The nanobody covered a mostly helical patch on a putative quinol monooxygenase from Phyllobacteriaceae. This surface mixed nonpolar side chains, including phenylalanine, leucine and methionine, with charged glutamate, aspartate and arginine.

Target sequence: MTSTVGWFIQAEIRSGKLDALKDLISEMCARSRDNEPGTIAYEWLISADGTTGHLHERYADSDAALTHLASFGENFAERFMPLVGALNMSVYGSPSEALSRELADMEPVYFEKVDGFAR

Starting nanobody: QVQLVESGGGSAQPGGSLRLSCAVSGSTFRIIAVGWFRQAPGKQRELVARISVRILYLNYADSVKGRFTISRDNGWNTVYLQSNSLKPEDSAVYYCNVLDNRGSDSEGVDYWGQGTQVTVSS

A model of the two together, with the target as the first chain:
């Protein structure tokens, strides 16, 4: 069985930044879809009032997650961070120590997998 | 192998400012985070400000938010801490820190500078 990992991020969307964020989301989704076979789910959702974003991510393993994080840092982080305020993160599964260290500063809440499936 | 040299410490009046610098030299493999910690006498070393290099996430201690700003040059050769609106409780030895994810060892390695004293008069 693979050691899949995933996470949920809730993001405040800064006032006036929603359209810019949507444009960046399209770019981020396309890059991961086209270049990251180990990123198995990458879904952005926006609240009805446009103030909150939800991001659900799932990775085949911790190395796939690290590959995604490297691409995010290189291509998107400087454009992304000014569009959002507070970020809250929940991490799912059994991340490797290397992945956990990369995520530590976000102070994620960790959840172990009990059961479930995805098609 | 990694050397961290802090500078810019000294004395300040309450409400004053100091700019700390940390020169990073030697070879790193994969820097995960860079930042500043501080330790006052009789207290544990605490985080002041840190940058997660991969995602550029900025983490500040609540006690310094809005007053301190961490920054760096493009090559990550120098890390800065602009410390404004200083208070006596900011008095401490400030340490530069680099967390590096060494090669075949997945366990990260912390590198620390020697520290620079910041003293804010009461």
């Amino acid at each position: 069985m693979t050691s899949t990992v995933g996470w949920f991020i809730q993001a405040e969307i800064r006032s006036g930044k929603l359209d810019a964020l949507k444009d960046l989301i399209s770019e981020m989704c396309a890059r991961s879809r086209d270049n990251e076979p180990g990123t198995i789910a990458y879904e952005w959702l926006i609240s009805a009032d446009g103030t909150t974003g939800h991001l659900h991510e799932r990775y085949a393993d911790s190395d796939a997650a690290l590959t995604h994080l490297a691409s995010f840092g290189e291509n998107f982080a400087e454009r992304f961070m000014p569009l959002v305020g507070a970020l809250n993160m929940s991490v799912y599964g059994s991340p490797s120590e290397a992945l956990s260290r990369e995520l530590a500063d976000m102070e994620p809440v960790y959840f172990e997998k009990v059961d479930g499936f995805a098609r | 192998q990694v050397q961290l040299v802090e500078s810019g410490g000294g004395s300040a009046q309450p409400g004053g400012s100091l700019r700390l610098s940390c020169a990073v030299s030697g070879s790193t493999f994969r820097i995960i985070a860079v930042g500043w910690f501080r330790q006052a006498p009789g207290k544990q070393r605490e985080l002041v400000a840190r940058i997660s290099v991969r995602i550029l996430y900025l983490n500040y201690a609540d006690s310094v938010k809005g007053r301190f700003t961490i920054s760096r040059d493009n090559g990550w050769n120098t890390v800065y801490l602009q410390s404004n609106s200083l208070k006596p409780e900011d008095s401490a030895v400030y340490y530069c820190n680099v967390l590096d994810n060494r090669g075949s060892d997945s366990e990260g390695v912390d590198y620390w500078g020697q520290g620079t004293q910041v003293t804010v008069s009461s």

Residues are numbered sequentially along each chain, not by an antibody scheme. All structures were predicted, and every change in binding was a computational model's assessment of them, not a measurement.

At the start, the binder's CDR2 residues R54 to Y57 lay across the patch, while its R50 and framework R72 formed salt bridges with target D105 and E78, respectively. CDR1 and CDR3 met the target around R101. Each round made one substitution in the baseline, the best design up to that point.

## Round 1: R50N

Asparagine replaced binder R50, the CDR2 residue paired with target D105. The variant underperformed the baseline in silico and was dropped. It could not be placed reliably on the target, probably because a short, neutral amide could not sustain the salt bridge.

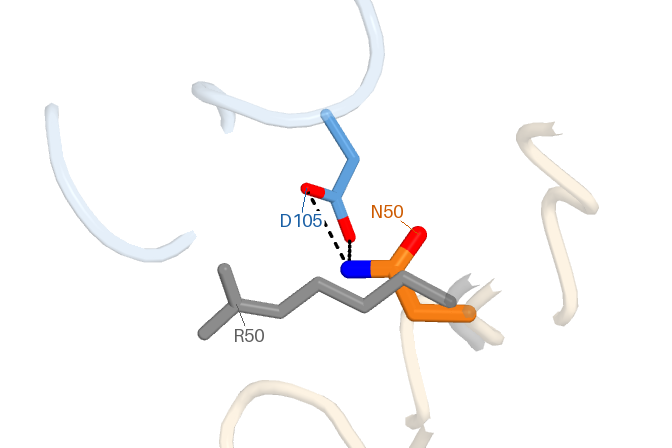
R50N beside target D105, with the old side chain in gray, the new one in orange and the target in blue. Throughout, dashed lines are the polar contacts of just the one model drawn; the text follows the consensus of the predictions, so the two can differ.

## Round 2: Y57D

Binder Y57, which rested against target L87, D105 and M106, became aspartate. This substitution underperformed in silico, leaving no dependable binding arrangement. Aspartate likely gave up the ring's packing while bringing negative charge close to target D105.

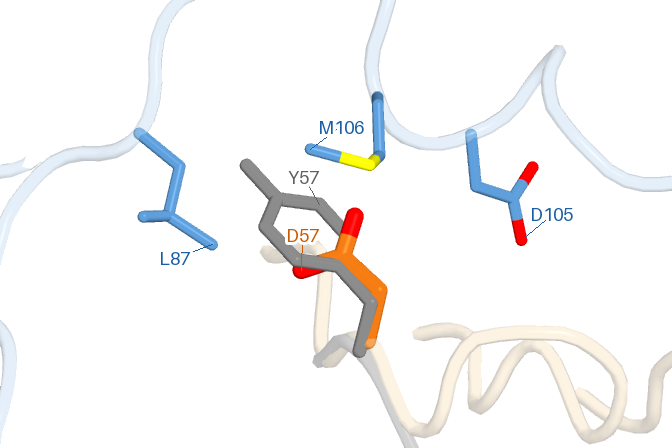
Y57D laid onto the earlier design's pose, with target L87, D105 and M106.

## Round 3: I55L

In CDR2, binder I55 touched target F72 and M106, and it was exchanged for its isomer, leucine. The variant outperformed the starting design in silico and became the baseline.

L55 kept both partners, while neighboring binder R54 lost its packing against target A70 and E102 and its salt bridge to the latter. Leucine branches farther from the backbone than isoleucine and may have fitted this nonpolar spot more comfortably, though the contacts alone did not explain the gain.

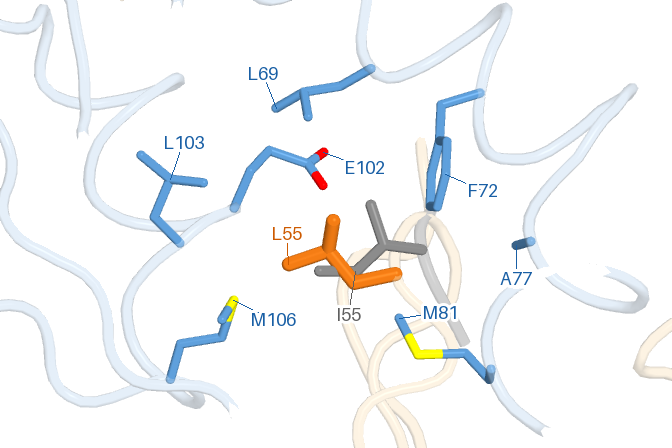
I55L among target residues including F72, M81 and M106.

## Round 4: R54L

Binder R54 now only grazed target L69, A70, F72, G73, A77 and E102. With leucine in its place, the design underperformed in silico, so arginine stayed.

L54 settled against target L69, binder S52 gained packing and a hydrogen bond with target D105, and binder L55 reached target M81. These added contacts apparently did not make up for arginine's reach or its charged tip near target E102.

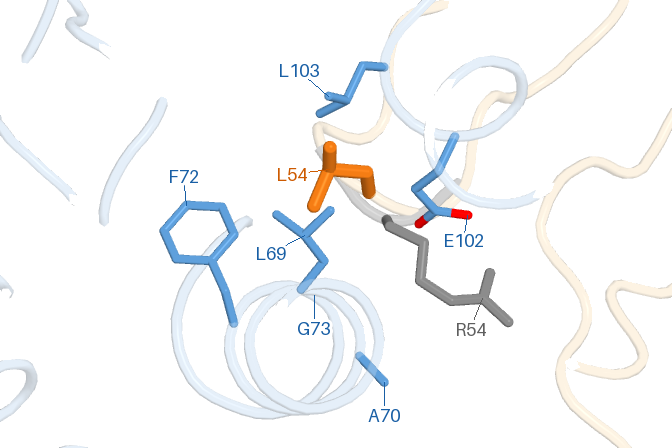
R54L with target L69, A70, F72, G73, E102 and L103.

## Round 5: L55F

Phenylalanine was substituted for binder L55, which sat against target F72 and M106. In silico, the result underperformed the baseline by a wide margin. No trustworthy pose emerged, suggesting that a rigid ring was too bulky for a space that accepted leucine and isoleucine.

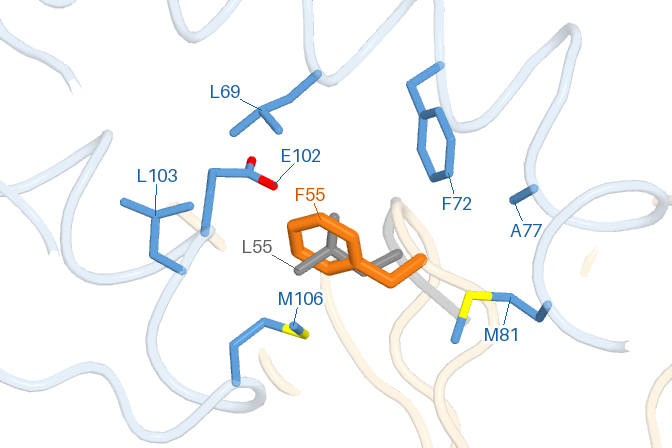
L55F amid target side chains including F72, M81 and M106.

## Round 6: R54K

Binder R54, lightly touching target E102 and the stretch from L69 to A77, was changed to lysine. The variant underperformed severely in silico, and its position on the target was uncertain. Positive charge alone seemed insufficient, since even neutral leucine had cost less. Arginine's flat guanidinium group may have mattered, but such faint contacts did not explain the size of the loss.

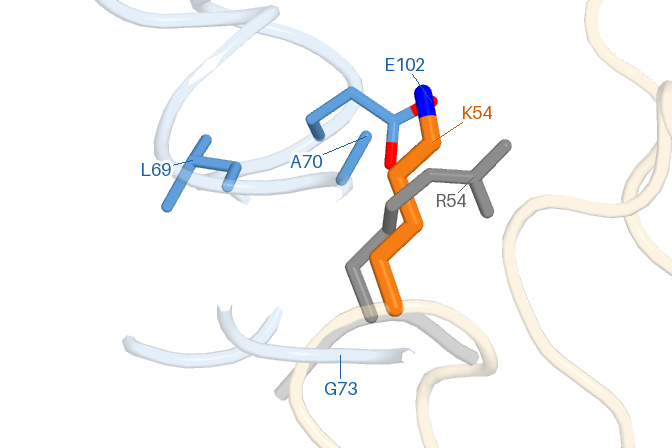
R54K near target L69, A70, G73 and E102.

## Round 7: N101Y

In CDR3, binder N101 just brushed target A98. Substituting tyrosine gave a design that underperformed in silico. Y101 found no lasting partner, and binder I32 lost contact with target R101, although binder R54 recovered its packing and salt bridge with target E102. The large ring may have disturbed nearby packing without adding any of its own.

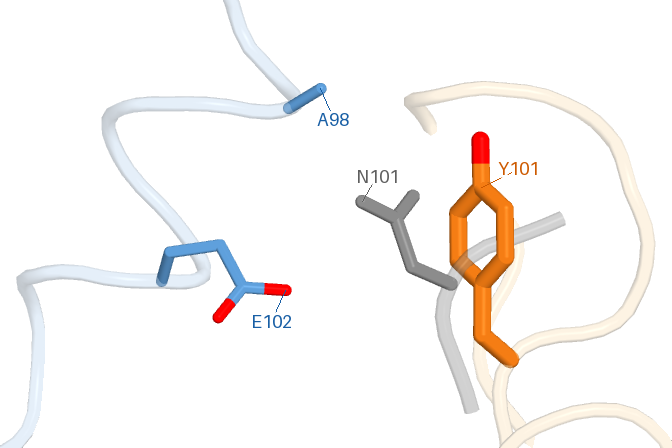
N101Y alongside target A98 and E102.

## Round 8: N101H

Histidine then took the place of binder N101, at the fringe of target A98. It too underperformed in silico, and asparagine was retained.

H101 packed against target A98 and binder R54 against target A70, but binder E107 came close to target E97. Repulsion between those glutamates may have outweighed the packing, and both rings tried here may simply have fitted less well than the small amide.

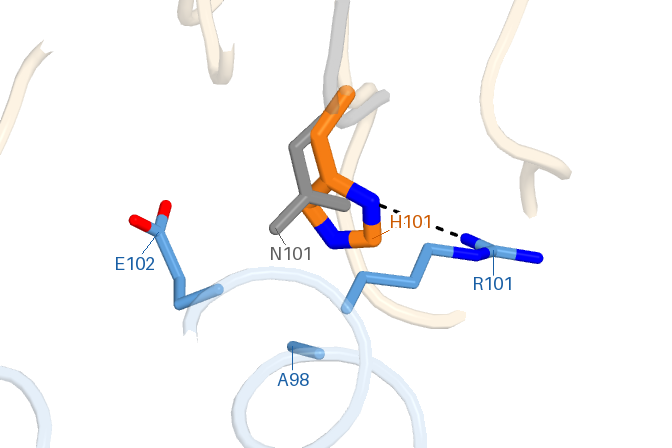
N101H with target A98, R101 and E102.

## Round 9: L58E

Binder L58, a CDR2 residue with no consistent target contact, became glutamate. This design outperformed the baseline in silico, so L58E was carried forward with I55L.

E58 made no steady contact either, and the only addition was binder R54 packing against target A70. An indirect effect on the loop's shape or charge was possible, but the cause remained unclear.

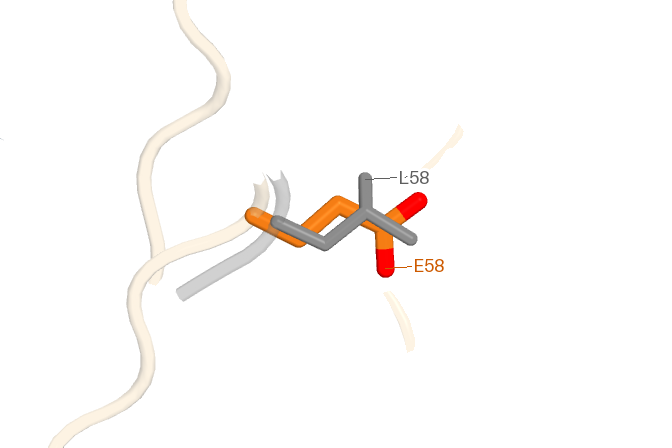
L58E, with no target residue near enough to be drawn.

## Round 10: L55Q

Glutamine replaced binder L55 next to target F72 and M106. The variant heavily underperformed the new baseline in silico and had no convincing placement. Glutamine is near leucine in size, so the likely problem was burying a polar amide among side chains that offered it little hydrogen bonding.

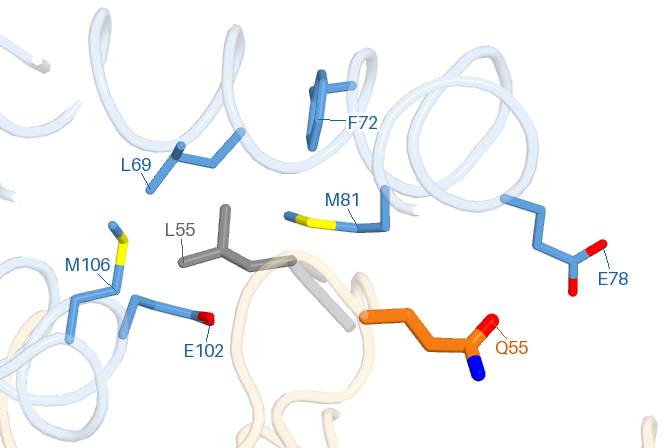
L55Q superimposed on the earlier design's pose, with target residues including F72, M81 and M106.

## Round 11: Y57W

The ring of binder Y57, lying on target L87, D105 and M106, was enlarged to tryptophan. In silico, this substitution underperformed badly. The complex could not be modelled with confidence, which suggested that aromatic character was not enough and that the double ring did not fit.

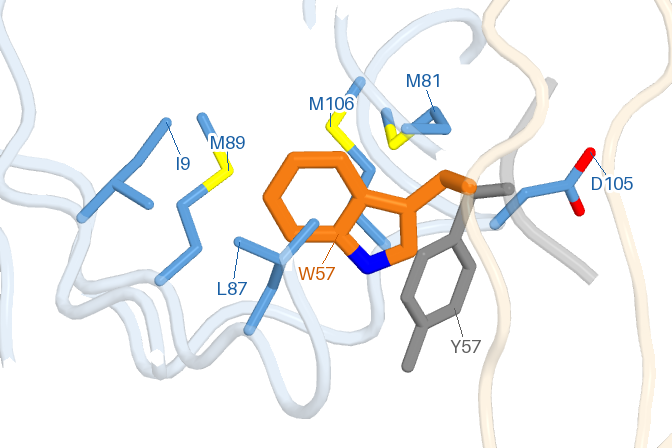
Y57W surrounded by target I9, M81, L87, M89, D105 and M106.

## Round 12: Y57D

Aspartate was tried again at binder Y57, whose partners were still target L87, D105 and M106, this time alongside I55L and L58E. The design underperformed by a large margin in silico. Once more there was no reliable pose, so the accumulated substitutions apparently could not compensate for losing the ring and adding charge.

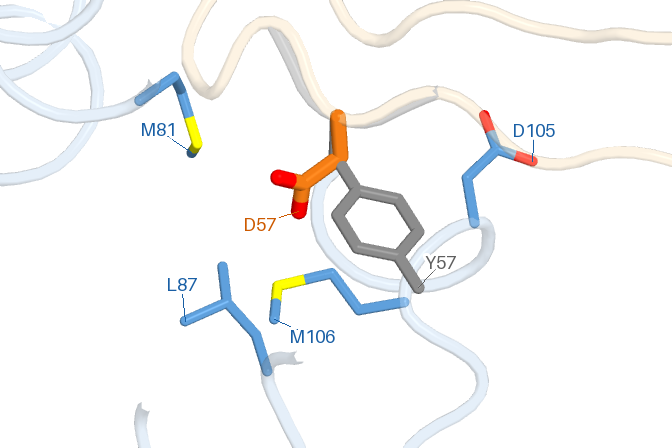
Y57D overlaid on the earlier design's pose, with target M81, L87, D105 and M106.

## Round 13: R50G

Binder R50, both packed against target D105 and salt-bridged to it, was reduced to glycine. This variant greatly underperformed in silico. As with asparagine, no well-defined complex resulted. Both substitutions removed the charge pair, and glycine probably also sacrificed packing and loosened the backbone.

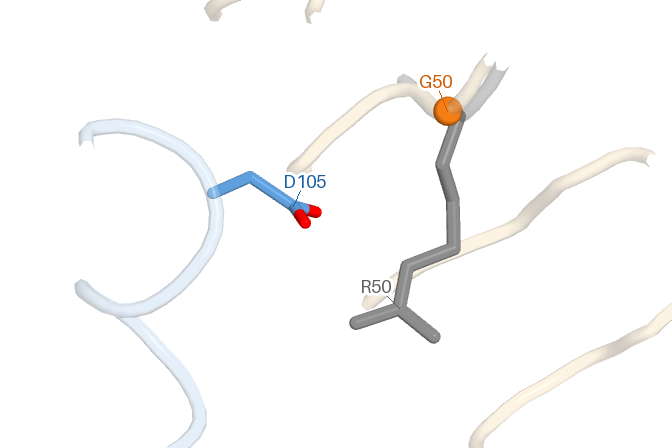
R50G placed on the earlier design's pose, next to target D105.

## Round 14: Y57H

Histidine was substituted for binder Y57 at its site on target L87, D105 and M106. The design underperformed in silico, and tyrosine stayed.

H57 still touched target M106 and hydrogen-bonded to the backbone of target D105, but it no longer reached L87. Taken with aspartate and tryptophan, this suggested that tyrosine was long enough to span the site without crowding it.

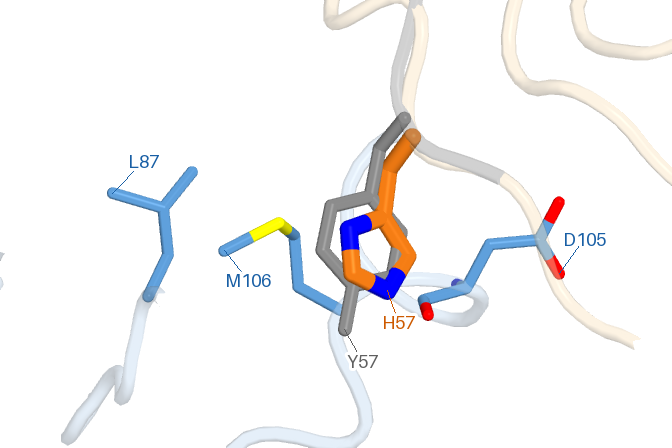
Y57H against target L87, D105 and M106.

## Round 15: I32V

In CDR1, binder I32 leaned on target R101 and E102, and it was shortened by one carbon to valine. The variant outperformed the baseline in silico, and I32V joined I55L and L58E.

V32 kept both contacts. Binder R54 gained packing against target G73, and the hydrogen bond from binder N59 moved from the backbone of target D105 to its side chain. The smaller residue may have let CDR2 settle more favorably.

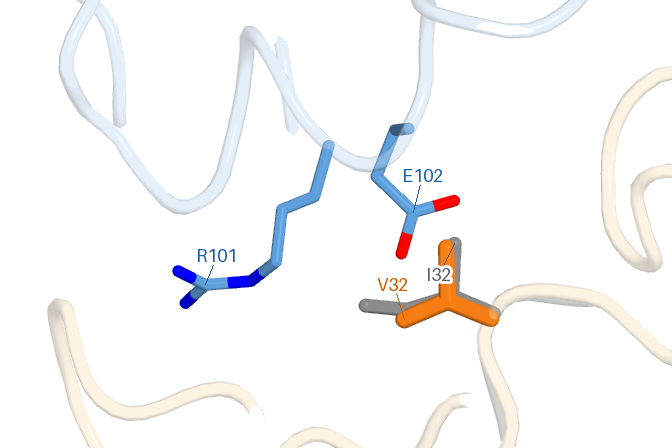
I32V beside target R101 and E102.

## Round 16: L99W

Binder L99, in CDR3, lay against target R101 and was replaced by tryptophan. In silico, the design underperformed sharply and was discarded. W99 touched both R101 and A104 of the target, while binder R54 lost its contact with target G73. The extra bulk may have shifted the binder, though these modest contact changes did not account for so large a loss.

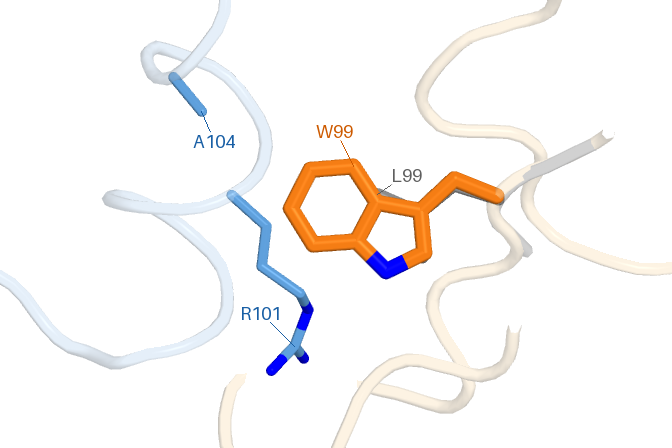
L99W with target R101 and A104.

## Round 17: S106G

Binder S106, whose backbone hydrogen-bonded to target R101, became glycine. The variant matched the baseline in silico, more or less, and serine was kept. G106 made the same bond, which likely explained the tolerance, since a backbone interaction need not depend on the side chain.

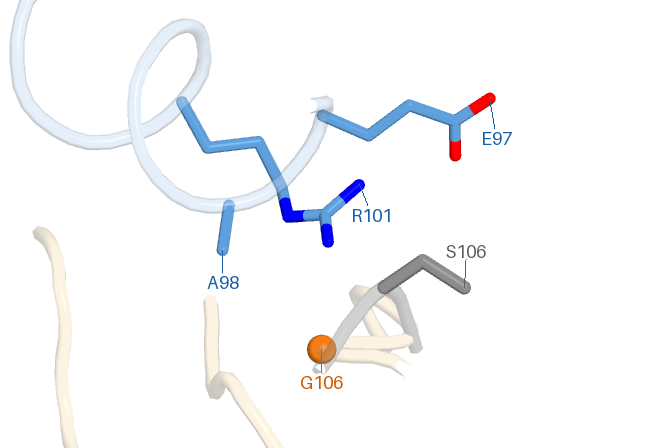
S106G near target E97, A98 and R101.

## What the predictions favored

The best design came from round 15 and carried I32V, I55L and L58E. It far outperformed the starting nanobody in silico, and its interface was predicted with confidence.

Final sequence: QVQLVESGGGSAQPGGSLRLSCAVSGSTFRIVAVGWFRQAPGKQRELVARISVRLLYENYADSVKGRFTISRDNGWNTVYLQSNSLKPEDSAVYYCNVLDNRGSDSEGVDYWGQGTQVTVSS

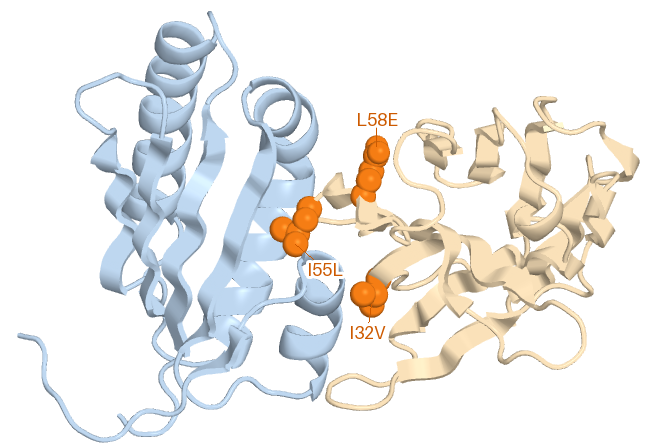
The whole final complex, with the target in pale blue, the binder in pale orange and side chains that differ from the start as orange spheres.

In the final model, binder R54 formed a salt bridge with target E102 and binder N101 a hydrogen bond with target R101, as at the start. Both contacts had been absent from some intermediate models, so they deserved cautious interpretation.

The predictions favored an interface carried by CDR2. They preferred leucine at binder position 55 against target F72 and M106, tyrosine at 57 across target L87, D105 and M106, and arginines at 50 and 54 facing target D105 and E102. Binder L56 and R72 near target E78, and binder N59 at target D105, also made contacts but were never varied.

Around that core, modest side chains were favored on the binder: valine at 32, leucine at 99 and asparagine at 101, all beside target R101. Glutamate was preferred at binder position 58 despite having no steady contact, and position 106 accepted serine or glycine. For predicted binding, the changes to avoid were replacing either CDR2 arginine, putting a polar or aromatic residue at 55, resizing or removing the ring at 57, and adding bulky rings at 99 or 101.